Side-chain swaps in a minibinder against phosphocarrier protein HPr

The target was the phosphocarrier protein HPr from Gammaproteobacteria.

Target sequence: MPAREITIINKLGLHARAAAKFVGVASCYSCDIGLGRSADQTVDGKSIMAVMMLAAGQGTTLHLKTEGQDAEKAMDALVALIENRFDEGE

Starting binder sequence: SSAYMFGVLGRYLAAQSEPHLQLERFQKTAKGKDAEKIEKVLDEYYDVADQLFALAKEGEDEKLFEKKLKELEEIRKKMEALVKELKAKQ

Modelled complex:
Amino acid sequence: MPAREITIINKLGLHARAAAKFVGVASCYSCDIGLGRSADQTVDGKSIMAVMMLAAGQGTTLHLKTEGQDAEKAMDALVALIENRFDEGE
Amino acid sequence: SSAYMFGVLGRYLAAQSEPHLQLERFQKTAKGKDAEKIEKVLDEYYDVADQLFALAKEGEDEKLFEKKLKELEEIRKKMEALVKELKAKQ
Repeated sequence: MPAREITIINKLGLHARAAAKFVGVASCYSCDIGLGRSADQTVDGKSIMAVMMLAAGQGTTLHLKTEGQDAEKAMDALVALIENRFDEGE
Repeated sequence: SSAYMFGVLGRYLAAQSEPHLQLERFQKTAKGKDAEKIEKVLDEYYDVADQLFALAKEGEDEKLFEKKLKELEEIRKKMEALVKELKAKQ
């Protein structure tokens, strides 16, 4: 079960558009995807409202977990999206 | 109340076959004017969604929340029309 700590680096953080991009990528994979402020309490990474409710701003470290057949590919894709600032220039 | 407002917004953003999610998929391969149309309407949608989220956090101005929700619905209709247009081109 892949698990990573990942820091939000885009200026606007997990606002509506970034959350939608996260969910859009997450929804391409059949595995379970959890995102949370702690390893023990993650929310459904395929729910845009749940992701937005984390209210994660720039500099916030989150815990990302994936579990299932395509969990490694999902982790790689989501980490890449976050590290690319959710495709936002800043 | 915040609980009520978050509930309404969550249902709005979470429904299956939502046009914003369909447009995100089209955006991956769209070019030229189609890419510009998708970008513009998605920007409008998420800007209003962010405003609704902020109002829901405050939980107080129900009239402004309802006004902004109507704005979101109008943009949603624009997105549905664009999805229909893009599907007709496939």

All structures and binding effects described here were computed, and none was measured.

Round 1 swapped binder Leu13 to His, Gln27 to Met and Phe53 to Asp. Leu13 had rested on target Ile48, Gln27 had grazed target Arg17, and Phe53 had lain against target Met49, Met52 and Met53. The variant, set against the starting design, was predicted to be a far weaker binder and was dropped. It could not be placed reliably on the target. A carboxylate among nonpolar methionines was a plausible cause, although that swap was not tested alone.

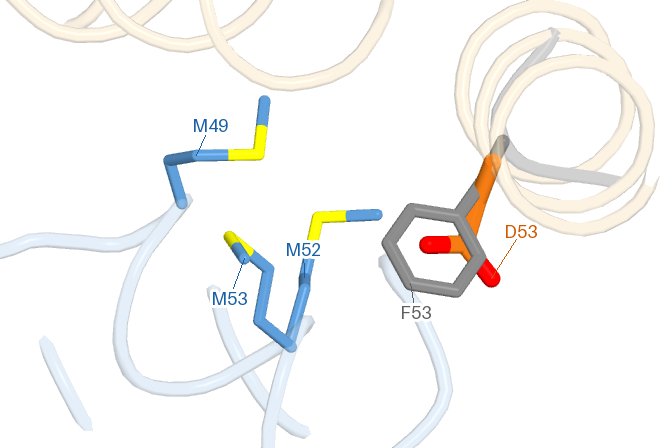
Binder Phe53 to Asp, with the old side chain in gray, the new one in orange, and target Met49, Met52 and Met53 in blue. Only one of the repeated predictions is pictured each time, with dashes for its possible hydrogen bonds; only those that persist from model to model count as bonds in the text.

Round 2 swapped binder Glu24 to Trp, Leu42 to Asp and Asp50 to Pro. Glu24 and Leu42 had brushed target Lys21 and Arg17, respectively, while Asp50 had sat against target Ala16, hydrogen bonding to its backbone and to target His15. The predicted effect on binding was a large impairment, and the starting design remained the current lead. No dependable complex emerged. Proline could have both removed those bonds and distorted the binder's second helix.

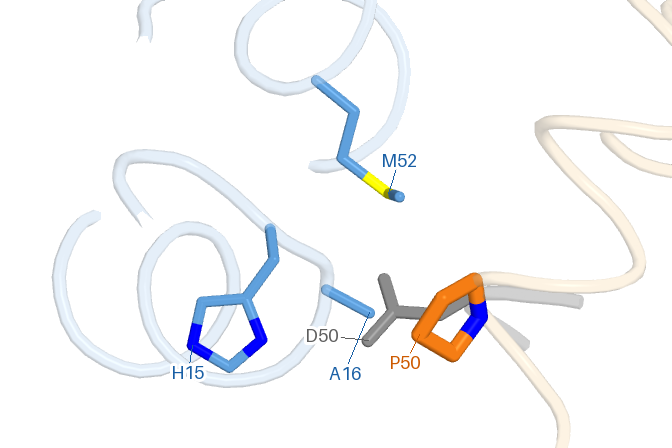
Binder Asp50 to Pro, overlaid on the earlier pose, with target His15, Ala16 and Met52.

Round 3 swapped binder Ser2 to Val, at a first-helix position with no lasting target contact. Following this swap, the binder was predicted to bind more weakly, so serine stayed. Valine made no lasting contact either, and the interface offered no explanation.

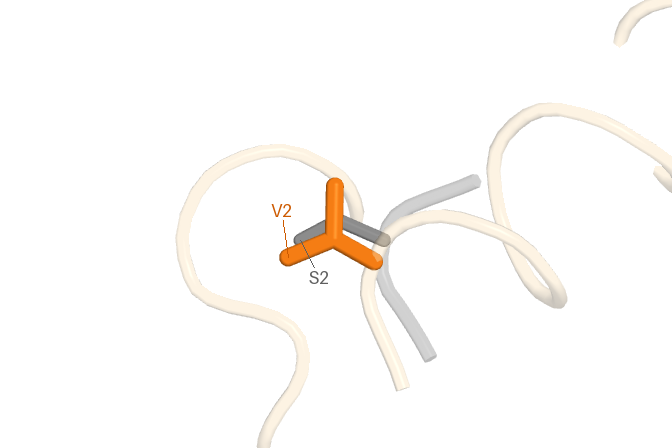
Binder Ser2 to Val, with the old binder overlaid on the new pose and no target residue near enough to draw.

Round 4 swapped Phe6 to Met, Ser17 to Asp and Glu24 to Leu along the binder's first helix. Phe6 had covered target Met49 and Met53, Ser17 had lacked a steady partner, and Glu24 had skimmed target Lys21. Set against the current lead, the variant was a stronger binder in the prediction and replaced it.

The binder shifted on the target. Its Asp17 lay against target Ser47 and hydrogen bonded to that serine and the backbone of target Ile48. Met6 touched target Met53, and Leu24 grazed target Gly24. Binder His20 and Tyr45 reached target Ile48, while binder Leu13 moved from there to target Met49, which binder Leu9 and Phe53 released. Aspartate readily accepts hydrogen bonds from the exposed amides at the start of a helix, so it may have anchored the new pose, although no swap could be credited alone.

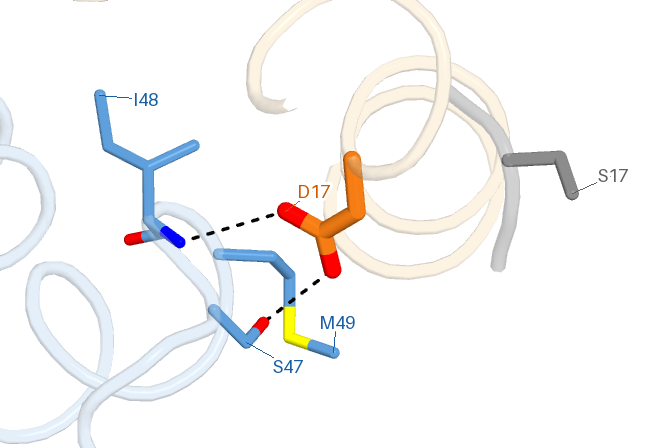
Binder Ser17 to Asp, with the old binder overlaid on the new pose, beside target Ser47, Ile48 and Met49.

Round 5 swapped binder Asp17 to Trp, Leu24 to Asp and Asp50 to Leu. Asp17 had bonded to target Ser47 and Ile48, Leu24 had just reached target Gly24, and Asp50 had bonded to target Ala16. A large impairment of binding was predicted, and the swaps were discarded. The variant had no reliable pose, perhaps because neither tryptophan nor leucine could accept the hydrogen bonds that the aspartates had.

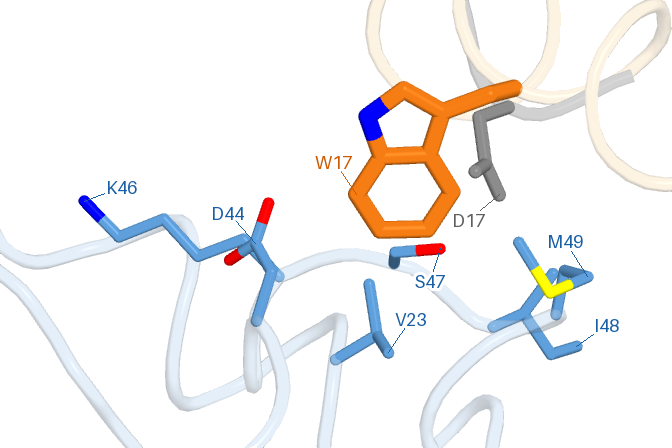
Binder Asp17 to Trp, overlaid on the earlier pose, near target Lys46, Ser47, Ile48 and Met49.

Round 6 swapped binder Ala14 to Tyr, Tyr45 to Leu and Tyr46 to Trp. Ala14 had brushed target Met49, Tyr45 had met target Ile48, and Tyr46 had spanned target Ala16, Arg17, Ala20 and Ile48. Following these swaps, the binder was expected to bind more weakly and was set aside. Tyr14 still only brushed target Met49, Leu45 had no steady contact, and Trp46 kept only target Arg17 and Ala20. Thinner packing around target Ile48 may have contributed.

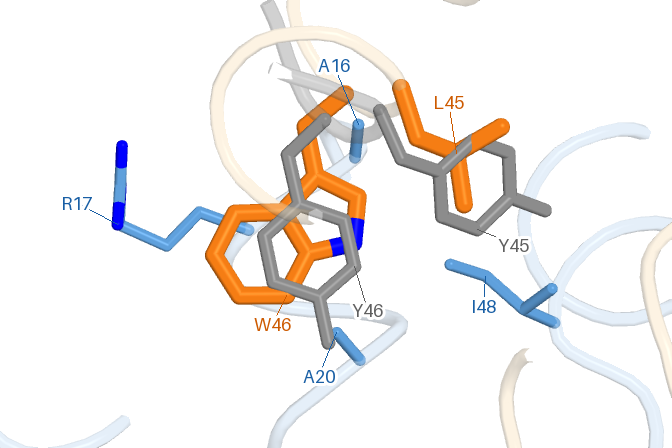
Binder Tyr46 to Trp and Tyr45 to Leu, with target Ala16, Arg17, Ala20 and Ile48.

Round 7 swapped binder Phe53 to Met, where the ring had rested on target Met52 and Met53. The variant, set against the current lead, was predicted to be a far stronger binder and was carried forward. The new methionine retained only target Met52, but binder Ala49 gained that residue too, binder Ala14 settled against target Met49, and binder Asp17 bonded to the target Met49 backbone. The gain belonged to this swap alone. A slimmer, flexible, still nonpolar side chain probably let both binder helices sit closer.

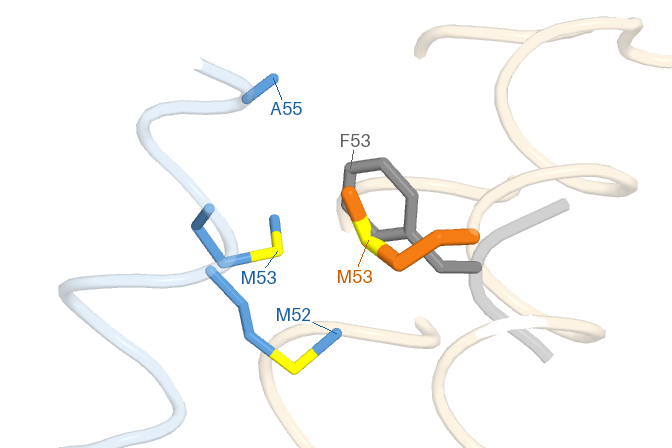
Binder Phe53 to Met, with target Met52, Met53 and Ala55.

Round 8 swapped binder Gly10 to Met, Leu13 to Tyr and Lys28 to Met. Gly10 had skimmed target Met49 and Met53, Leu13 had leaned on target Met49, and Lys28 had grazed target Ser27 and Cys28. The computed result was a probable impairment, and the current lead stood. Binder Met10 and Met53 reached target Met53, Tyr13 covered target Ser47, Met49 and Ala50, and Met28 found no steady partner. However, binder Ala14 and Asp17 lost their hold on target Met49, as did binder His20 on target Ala20. The added bulk may have propped the first helix away.

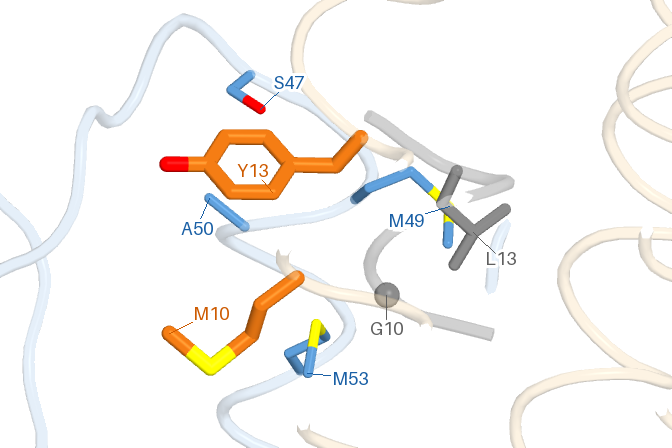
Binder Leu13 to Tyr and Gly10 to Met, with target Ser47, Met49, Ala50 and Met53.

Round 9 swapped binder His20 to Met, Asp43 to Glu and Tyr46 to His. His20 had touched target Ala20 and Ile48, Asp43 had formed a salt bridge with target Arg17, and Tyr46 had covered those residues and target Ala16. Following these swaps, predicted binding was far weaker, and none was kept. Glu43 preserved the bridge, but Met20 retained only target Ile48, and His46 only target Ala16 and Arg17. Binder Tyr45 left target Ile48, and binder Asp47 lost its bridge to target Arg17. These losses presumably outweighed a new hydrogen bond from binder Asp50 to target His15.

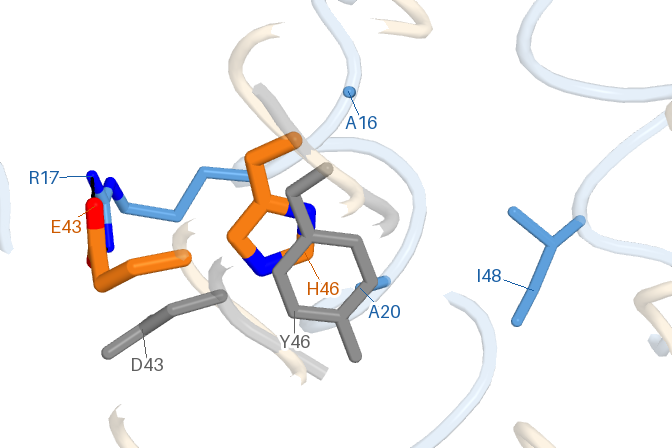
Binder Tyr46 to His and Asp43 to Glu, with target Ala16, Arg17, Ala20 and Ile48.

Round 10 swapped binder Arg25 to Gln, at a position without persistent target contact. The variant was predicted to be roughly equivalent to the current lead, which was retained. Glutamine only just reached target Ser27, suggesting that this peripheral position contributed little.

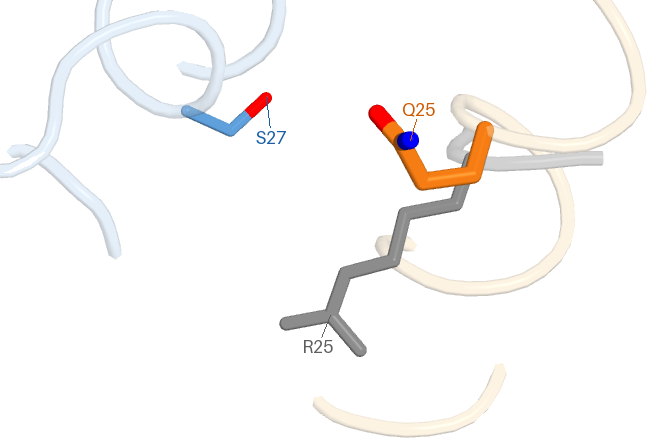
Binder Arg25 to Gln, with target Ser27.

Round 11 swapped binder Leu24 to Val, Asp50 to His and Met53 to Gln. Leu24 had brushed target Ala20, Val23 and Gly24, Asp50 had bonded to the target Ala16 backbone, and binder Met53 had rested on target Met52. The predicted effect was a severe impairment, leaving the current lead unchanged. No trustworthy pose was obtained. Losing the carboxylate and placing a polar amide beside target Met52 could each have contributed.

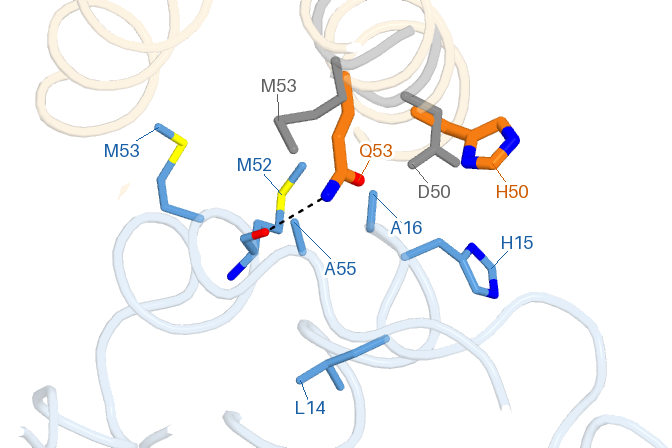
Binder Met53 to Gln and Asp50 to His, near target His15, Ala16, Met52 and Met53.

Round 12 swapped binder Leu13 to Ile, Ala49 to Phe and Asp50 to Leu. The old residues had contacted target Met49, Met52 and Ala16, respectively. Following these swaps, the binder was predicted to bind far more weakly and was dropped. Its position on the target was uncertain. Phenylalanine may have crowded a space suited to alanine, and leucine could not reproduce the hydrogen bond of binder Asp50.

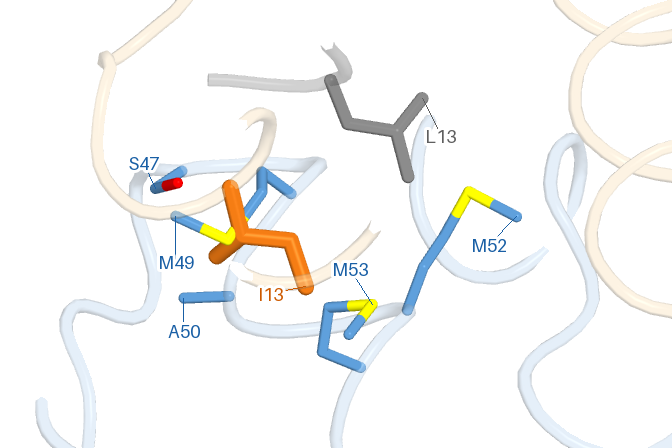
Binder Leu13 to Ile, overlaid on the earlier pose, near target Ser47, Met49 and Met52.

Round 13 swapped binder Asp17 to Val, Leu21 to Trp and Asp47 to Glu. Asp17 had bonded to target Ser47, Ile48 and Met49, Leu21 had skimmed target Val23, Ser27 and Lys46, and Asp47 had paired with target Arg17. Set against the current lead, the variant was modelled as a far weaker binder and was not kept. In a shifted pose, Val17 met target Val23, Trp21 lay on target Gly24 and Cys28, and Glu47 had no steady partner. Binder His20 and Tyr45 left target Ile48. New nonpolar contacts apparently could not replace the lost polar anchors.

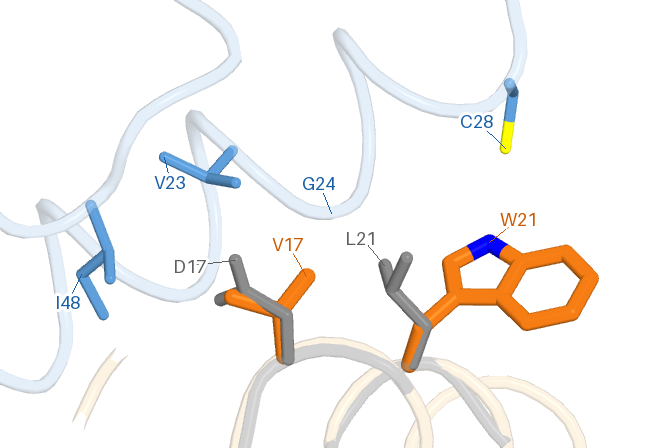
Binder Asp17 to Val and Leu21 to Trp, with the old binder overlaid on the new pose, beside target Val23, Gly24, Cys28 and Ile48.

Round 14 swapped binder Gln16 to Ala, Glu18 to Ile and Leu21 to Ala. The first two had lacked steady contacts, and Leu21 had lightly touched target Val23, Ser27 and Lys46. The computed result was a probable improvement, and the variant became the current lead. None of the new residues engaged the target steadily. Binder Asp17 lost its bond to the target Ile48 backbone, binder Tyr45 left that residue, and binder His20 left target Ala20. The contacts did not explain the gain, though alanine's preference for helices may have helped.

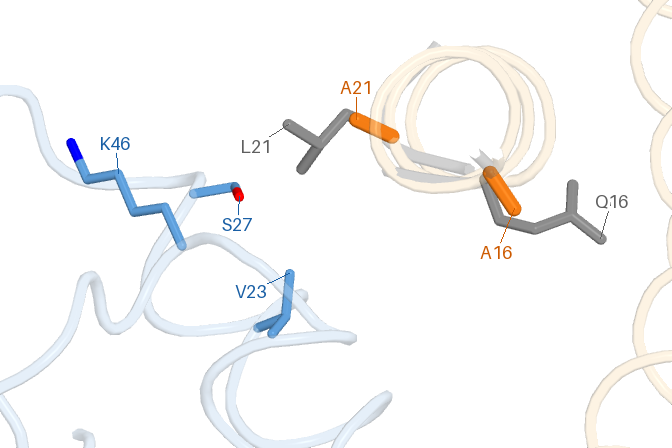
Binder Leu21 to Ala and Gln16 to Ala, with target Val23, Ser27 and Lys46.

Round 15 swapped binder Met6 to Leu, Asp17 to Thr and Tyr46 to Ile. Met6 had touched target Met53, Asp17 had bonded to target Ser47 and Met49, and Tyr46 had spanned target Ala16, Arg17, Ala20 and Ile48. Following these swaps, binding was expected to be far weaker, and the current lead stood. No reliable complex was found. Threonine lacked the charge of aspartate and isoleucine the reach of tyrosine, so both helices may have lost their grip.

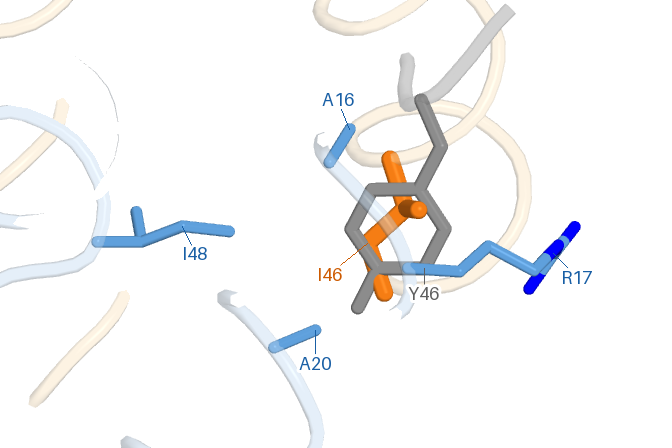
Binder Tyr46 to Ile, with target Ala16, Arg17, Ala20 and Ile48.

Round 16 swapped binder Met6 to Thr, Met53 to Arg and Lys57 to Ile. The methionines had rested on target Met53 and Met52, respectively, and Lys57 had grazed target Ala55. The variant, set against the current lead, was predicted to be a far weaker binder and was discarded. Thr6 only brushed target Met49 and Met53, while Ile57 met target Met53. Arg53 lay along target Met52 and Met53 and bonded to the backbones of target Leu14 and Met52. Binder Asp17 lost target Ser47, however, and binder Ala14 lost target Met49. Loosening the first helix and bringing a charge among methionines may have cost more than the new bonds returned.

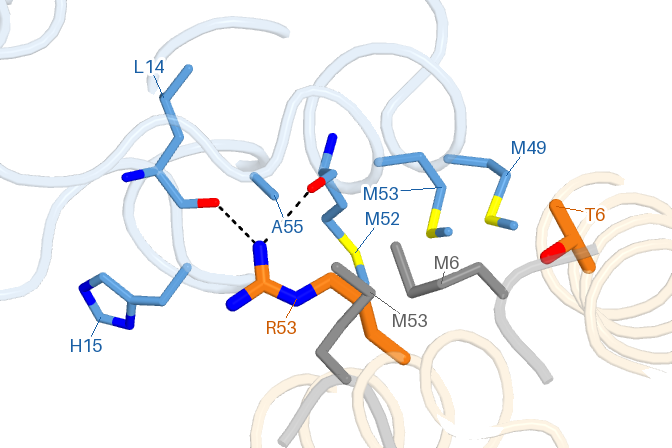
Binder Met53 to Arg and Met6 to Thr, near target Leu14, Met49, Met52 and Met53.

The best design overall came from round 14 and was predicted to bind far more strongly than the start, with a confidently modelled interface. It carried Phe6 to Met, Ser17 to Asp and Glu24 to Leu from round 4, Phe53 to Met from round 7, and Gln16 to Ala, Glu18 to Ile and Leu21 to Ala from round 14.

Final binder sequence: SSAYMMGVLGRYLAAADIPHAQLLRFQKTAKGKDAEKIEKVLDEYYDVADQLMALAKEGEDEKLFEKKLKELEEIRKKMEALVKELKAKQ

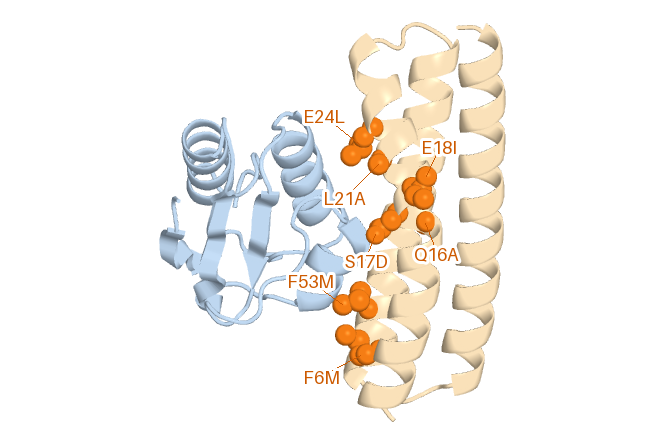
The final complex, with the target in pale blue, the binder in pale orange and side chains that differ from the start as orange spheres.

The predictions favored a binder with short acidic anchors around a closely fitted nonpolar patch. Binder Asp17 engaged target Ser47 and the target Met49 backbone, and binder Asp50 the target Ala16 backbone, while binder Asp43 and Asp47 paired with target Arg17. Tyrosine at binder position 46 spanned target Ala16, Arg17, Ala20 and Ile48, with binder His20 also covering that isoleucine. Target Met49, Met52 and Met53 were best matched by flexible or small nonpolar side chains, namely binder Met6, Leu13, Ala14, Ala49 and Met53. Methionine at binder position 53 was the only gain isolated by a single swap.

The predictions disfavored replacing binder Asp17, Tyr46 or Asp50, putting polar or charged residues at binder position 53, and adding bulk at binder positions 10, 13, 14 or 49, although each of these cautions rested on combined swaps. Extra contacts brought no predicted benefit when they came at the expense of the aspartate anchors.